This site poses a problem of mixed chemistry: a binder must cover hydrophobic side chains while satisfying an arginine, polar helix residues and an exposed strand edge. The target was a thiol-disulfide isomerase/thioredoxin from Burkholderiales, and the binder a nanobody. Every structure, and every gain, loss or tie described here, was computed rather than measured.

Target sequence: MPASEPLLIACLCAAWCGTCREYEPLFDSLRSEHPGARFAWVDIEDNDEVLGPIDVENFPTLLIARGDTPLFFGTVMPHLQTLARLVQSAVDGNLPGVREAGLEGMPARIRALPSDGL

Starting nanobody: QVQLQESGGGLVQPGGSLRLSCAASGDTSSIFMVGWYRQSPGKQRELVATIDFDGYAYHVYSVKGRFTISRENAKNAWYLQMNSLKPEDTGVYYCHALTQRGRDSWGQGTQVTVSS

Numbering ran sequentially along each chain, not by an antibody scheme. Each step changed the nanobody and was compared with the incumbent, the best design up to that point.

## Step 1

Lysine in place of Phe53 and Asp54 and alanine in place of Tyr56 (CDR2), with arginine in place of Gln100 (CDR3), were predicted to diminish binding greatly. Gln100 had hydrogen-bonded to the target's backbone, and the aromatic rings had covered target Leu95 and Arg85. The variant could not be placed reliably; added positive charge near Arg85 may have contributed.

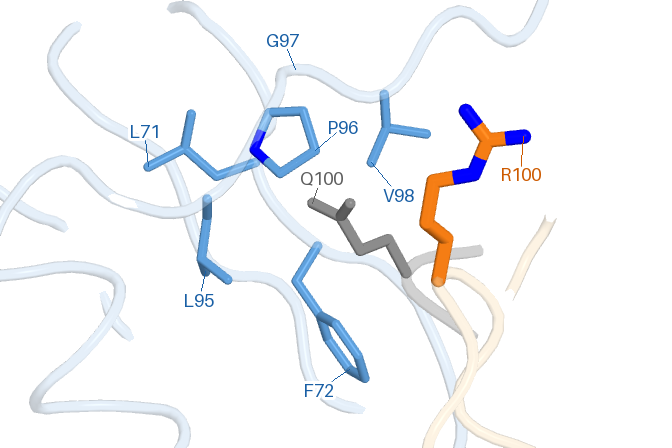
Arginine in place of Gln100 near target Leu71, Phe72 and Pro96, with the old side chain gray, the new orange and target residues blue. Here and below, any dashes link polar atoms that lie close in one sampled model; the text follows the consensus of the predictions, so the two can differ.

## Step 2

With aspartate in place of Tyr56 and phenylalanine in place of Tyr58, predicted affinity fell. These CDR2 tyrosines had rested against target Arg85 and Gln81, respectively. Although aspartate could in principle pair with arginine, no dependable binding geometry emerged.

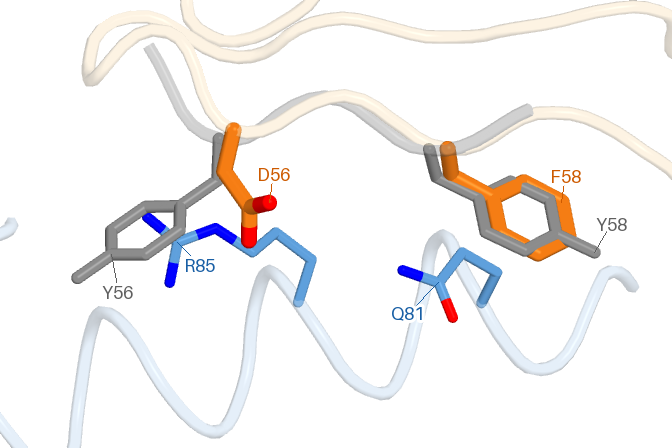
Aspartate in place of Tyr56 and phenylalanine in place of Tyr58, beside target Gln81 and Arg85.

## Step 3

Valine in place of Gln100 and glycine in place of Arg103 made the nanobody less likely to bind, by the model. Valine could not reproduce the glutamine's side-chain hydrogen bonds to target Leu71 and Pro96, and glycine may have loosened CDR3. The complex was too uncertain to separate these possibilities.

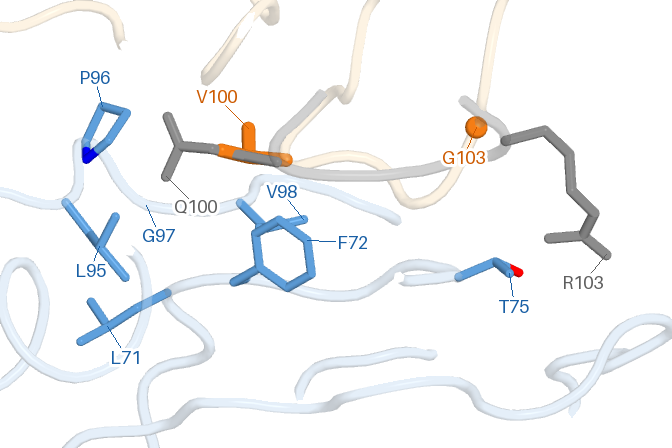
Valine in place of Gln100 and glycine in place of Arg103, with target Leu71, Phe72, Thr75 and Pro96.

## Step 4

Predicted affinity fell with isoleucine in place of Thr50, valine in place of Gln100, asparagine in place of Arg101 and tyrosine in place of Asp104. Arg101 had lain against target Val98, whereas Thr50 and Asp104 had been marginal contacts. Without a trustworthy complex, the loss could not be assigned.

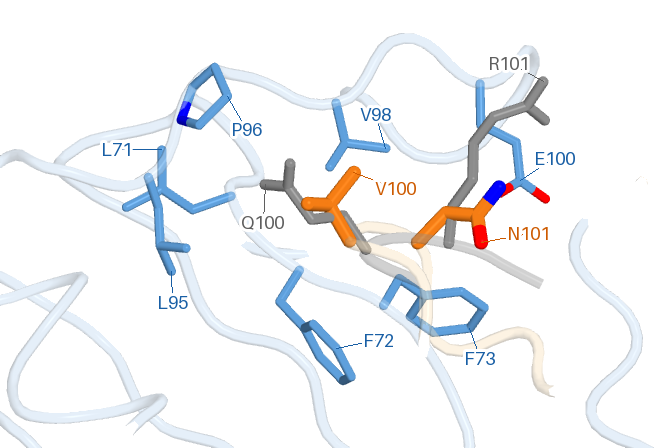
Valine in place of Gln100 and asparagine in place of Arg101, overlaid on the earlier pose near target Phe73, Pro96 and Val98.

## Step 5

Proline in place of Phe32, in CDR1, was predicted to diminish binding. The phenyl ring had spanned target Arg85, Leu86, Ser89 and Leu95, and the variant's position became uncertain. Proline probably covered too little of this patch, and may also have distorted the loop.

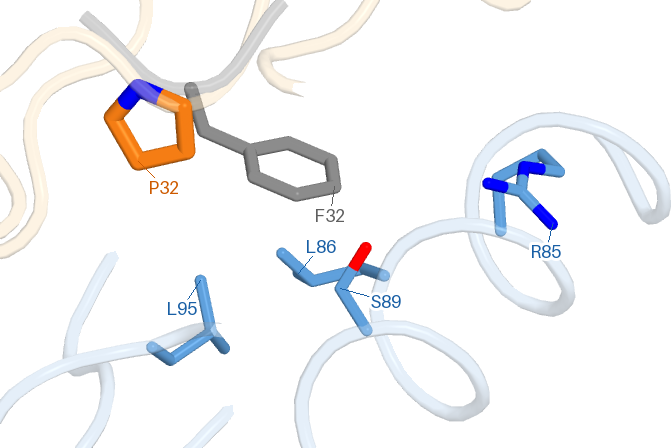
Proline in place of Phe32, facing target Arg85, Leu86, Ser89 and Leu95.

## Step 6

A variant with histidine in place of Phe32 and arginine in place of Tyr58 was far less likely to bind, by the model. No reliable complex resulted. Plausibly, polar histidine suited the target's leucines poorly, or the new arginine repelled target Arg85.

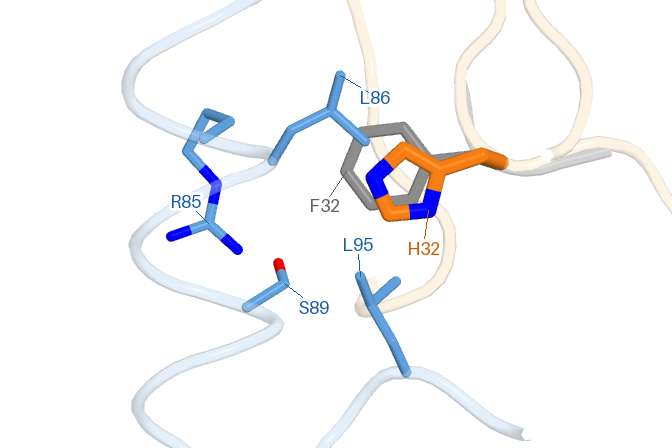
Histidine in place of Phe32, overlaid on the earlier pose beside target Arg85, Leu86, Ser89 and Leu95.

## Step 7

With tyrosine in place of Phe53 and alanine in place of Tyr58, predicted affinity fell. Phe53 had met target Ser89, Asn94 and Leu95, and Tyr58 had covered target Gln81. Either the added hydroxyl or the lost ring could have been responsible, as the variant's placement was unresolved.

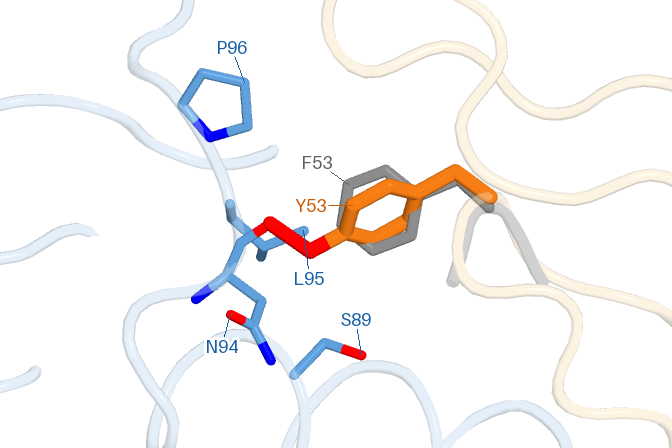
Tyrosine in place of Phe53, near target Ser89, Asn94 and Leu95.

## Step 8

Glycine in place of Asp52 and lysine in place of Gly102 were predicted to diminish binding sharply. Asp52 had formed a salt bridge with target Arg85, and Gly102 had paired backbone to backbone with target Phe73. No credible pose remained, perhaps because the acid was gone or lysine crowded the strand edge.

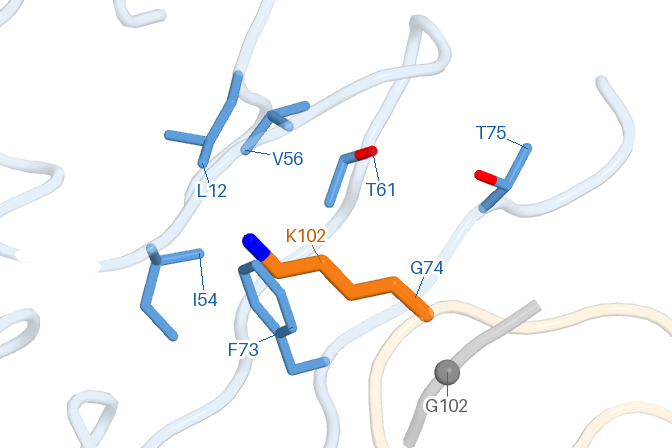
Lysine in place of Gly102, overlaid on the earlier pose near target Phe73, Gly74 and Thr75.

## Step 9

Predicted affinity rose greatly with glutamate in place of Met33 (CDR1) and histidine in place of Tyr56. Methionine had only leaned on target Thr82 and Arg85, whereas glutamate hydrogen-bonded to Thr82. Histidine kept the tyrosine's contact with Arg85 and added a hydrogen bond, while framework Tyr37 gained one to target His79. Polar partners apparently suited this helix face, and both changes were carried forward.

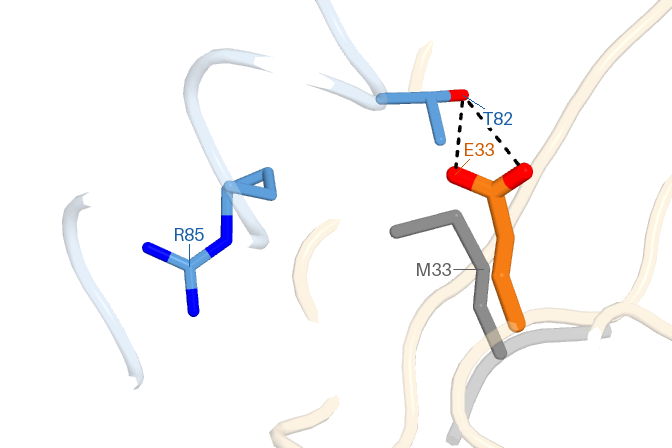
Glutamate in place of Met33, beside target Thr82 and Arg85.

## Step 10

Aspartate in place of Tyr58 and glycine in place of Arg103 left the nanobody less likely to bind, by the model. Asp58 and Glu33 gained salt bridges to target Arg85, but Asp52 and Asp54 lost theirs, so the acids seemingly just traded places. Removing Arg103 also broke a salt bridge to target Glu57, and framework Leu47 lost contact with target His79. The incumbent stayed.

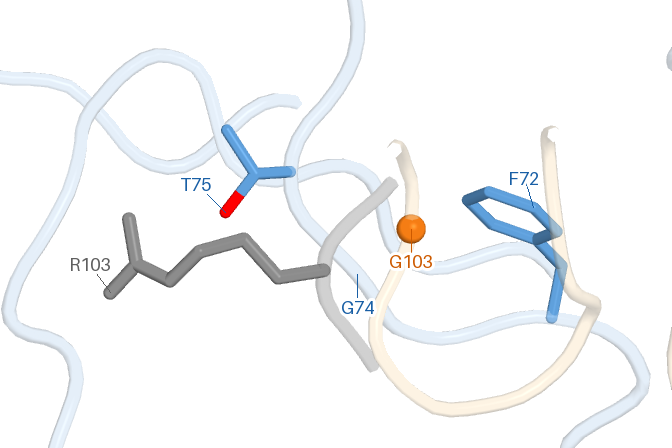
Glycine in place of Arg103 near target Phe72, Gly74 and Thr75, with the old binder overlaid on the new pose.

## Step 11

Aspartate in place of Tyr58, leucine in place of Thr99, valine in place of Gln100 and methionine in place of Asp104 were together predicted to boost binding. Met104 lay across target Thr75, Val76 and Met77, a largely nonpolar stretch that aspartate had scarcely reached. Val100 kept contact with target Pro96 without the glutamine's hydrogen bonds, Asp58 stayed against target Gln81, and Leu99 remained peripheral. Target Arg85 gained bonds from Glu33 and Thr50 but lost those from Asp54 and His56.

All four changes entered the incumbent. Asp58 and Val100 had appeared in losing variants, so their value evidently depended on accompanying changes.

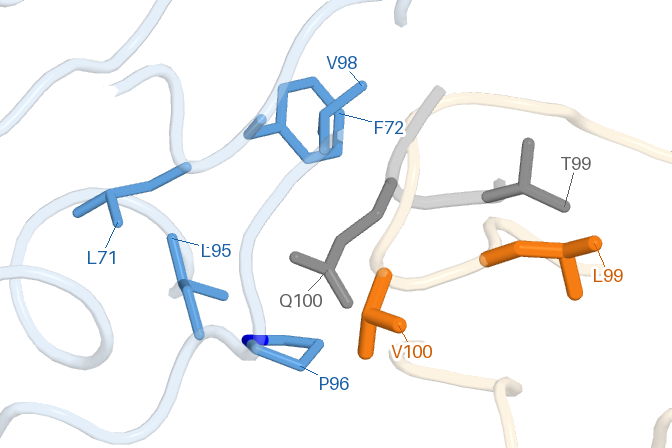
Valine in place of Gln100 and leucine in place of Thr99, near target Phe72, Pro96 and Val98.

## Step 12

With serine in place of Leu98, in CDR3, predicted affinity fell steeply. The leucine had nestled against target Phe72 and Val76, and the variant had no well-defined pose. A small hydroxyl side chain presumably left this hydrophobic patch unfilled.

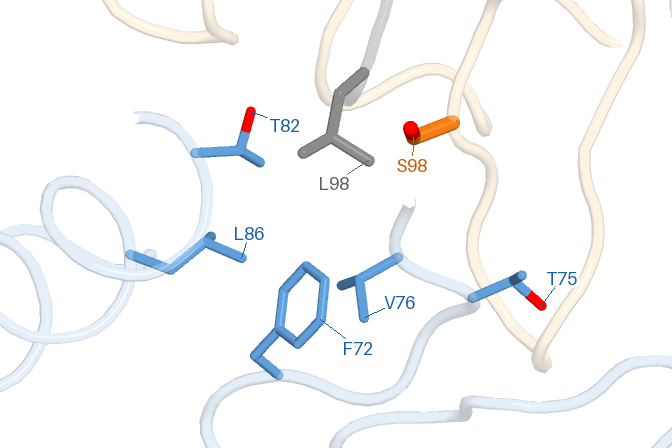
Serine in place of Leu98, facing target Phe72 and Val76.

## Step 13

Asparagine in place of Arg101 and leucine in place of Met104 were predicted to diminish binding greatly. Position 101 made only glancing contact before and after. Leucine merely grazed target Thr75 where methionine had extended to Val76 and Met77, and the nanobody's His96 also lost Met77. This suggested that reach mattered at 104, although the changes were not separated.

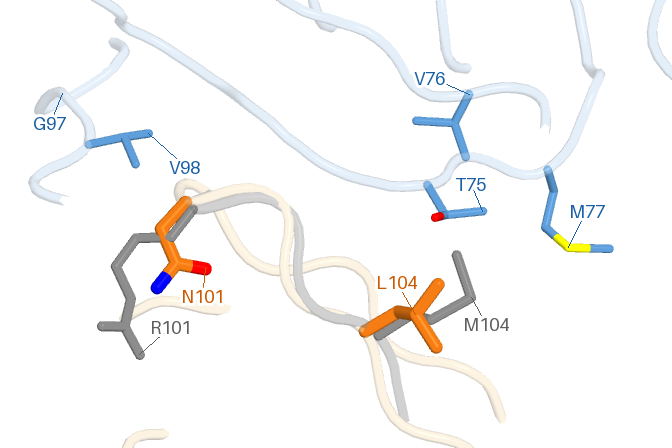
Asparagine in place of Arg101 and leucine in place of Met104, with target Thr75, Val76, Met77 and Val98.

## Step 14

Serine in place of Phe53 made the nanobody more likely to bind, by the model, and was carried forward. The ring had by then only brushed target Ser89 and Asn94, and serine made no persistent contact. Elsewhere, Arg101 gained a hydrogen bond to the backbone of target Gly97 and settled against Val98. The benefit may therefore have been indirect, through better seating of CDR3.

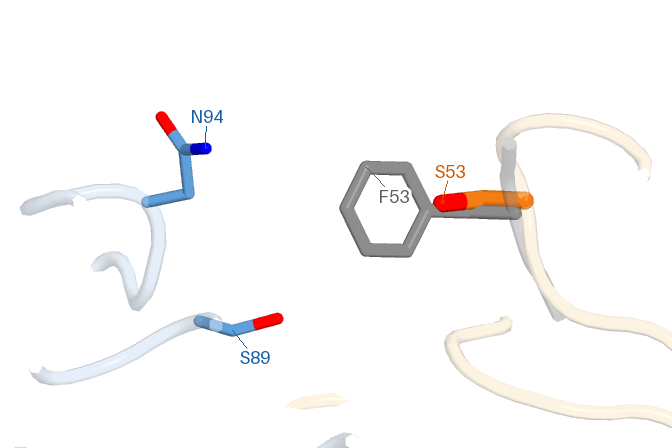
Serine in place of Phe53, near target Ser89 and Asn94.

## Step 15

Predicted affinity fell sharply with proline in place of Phe32, serine in place of Thr50, glutamine in place of Asp58 and asparagine in place of Arg101. These positions had engaged the target's helix at Gln81, Arg85, Leu86 and Ser89, as well as its Phe73, Gly97 and Val98. The variant could not be positioned with confidence; Pro32 had already been unfavorable alone.

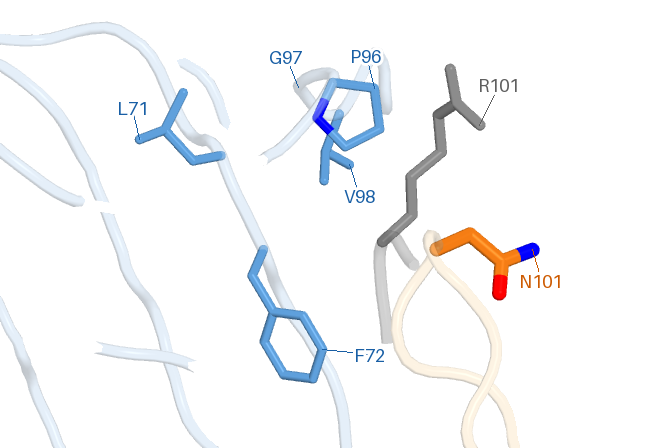
Asparagine in place of Arg101, overlaid on the earlier pose near target Pro96, Gly97 and Val98.

## Step 16

Threonine in place of Ala57, in CDR2, left predicted affinity essentially unchanged. Both residues only skirted target Arg85, so the added hydroxyl apparently found little to do. The incumbent was retained.

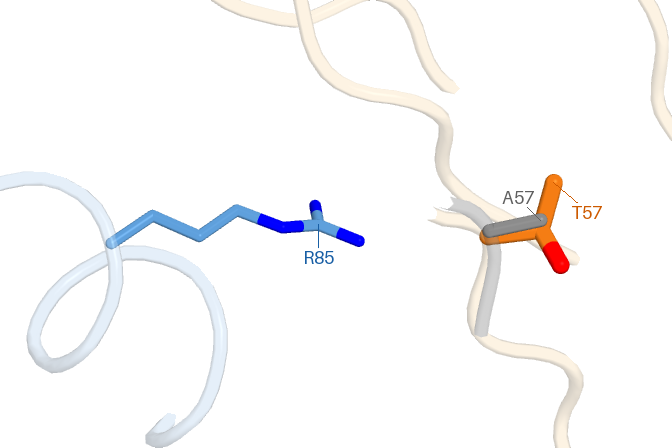
Threonine in place of Ala57, near target Arg85.

## The resulting design

The best design, from step 14, carried Glu33, Ser53, His56, Asp58, Leu99, Val100 and Met104. It had a confidently modelled interface and was predicted to bind far better than the starting nanobody.

Final sequence: QVQLQESGGGLVQPGGSLRLSCAASGDTSSIFEVGWYRQSPGKQRELVATIDSDGHADHVYSVKGRFTISRENAKNAWYLQMNSLKPEDTGVYYCHALLVRGRMSWGQGTQVTVSS

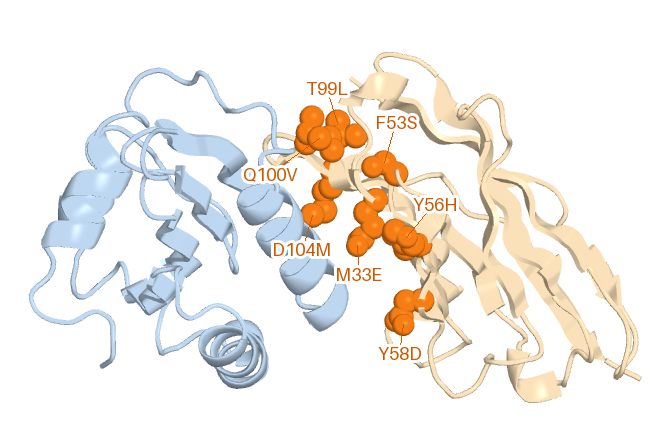
The final complex, with the target pale blue, the nanobody pale orange and side chains differing from the start as orange spheres.

The predictions favored acidic and hydrogen-bonding partners for the target's helix: Glu33 for Thr82 and Arg85, and Asp52, Thr50 and the His56 backbone for Arg85. Around these, they favored hydrophobic coverage, with Phe32 against target Leu86, Leu98 against Phe72 and Val76, and a long, flexible Met104 over Thr75 and Val76. Arg101 held the target's Phe73, Gly97 and Val98, while framework Tyr37, Leu47 and Trp106 together covered its Met77 and His79.

A small side chain was preferred at nanobody position 53, and position 57 tolerated either residue examined. The clearest things to avoid were proline at 32 and serine at 98. Added positive charge in CDR2, loss of Asp52 or Arg103, lysine at 102, asparagine at 101 and leucine at 104 also accompanied predicted losses, but only in combination with other changes.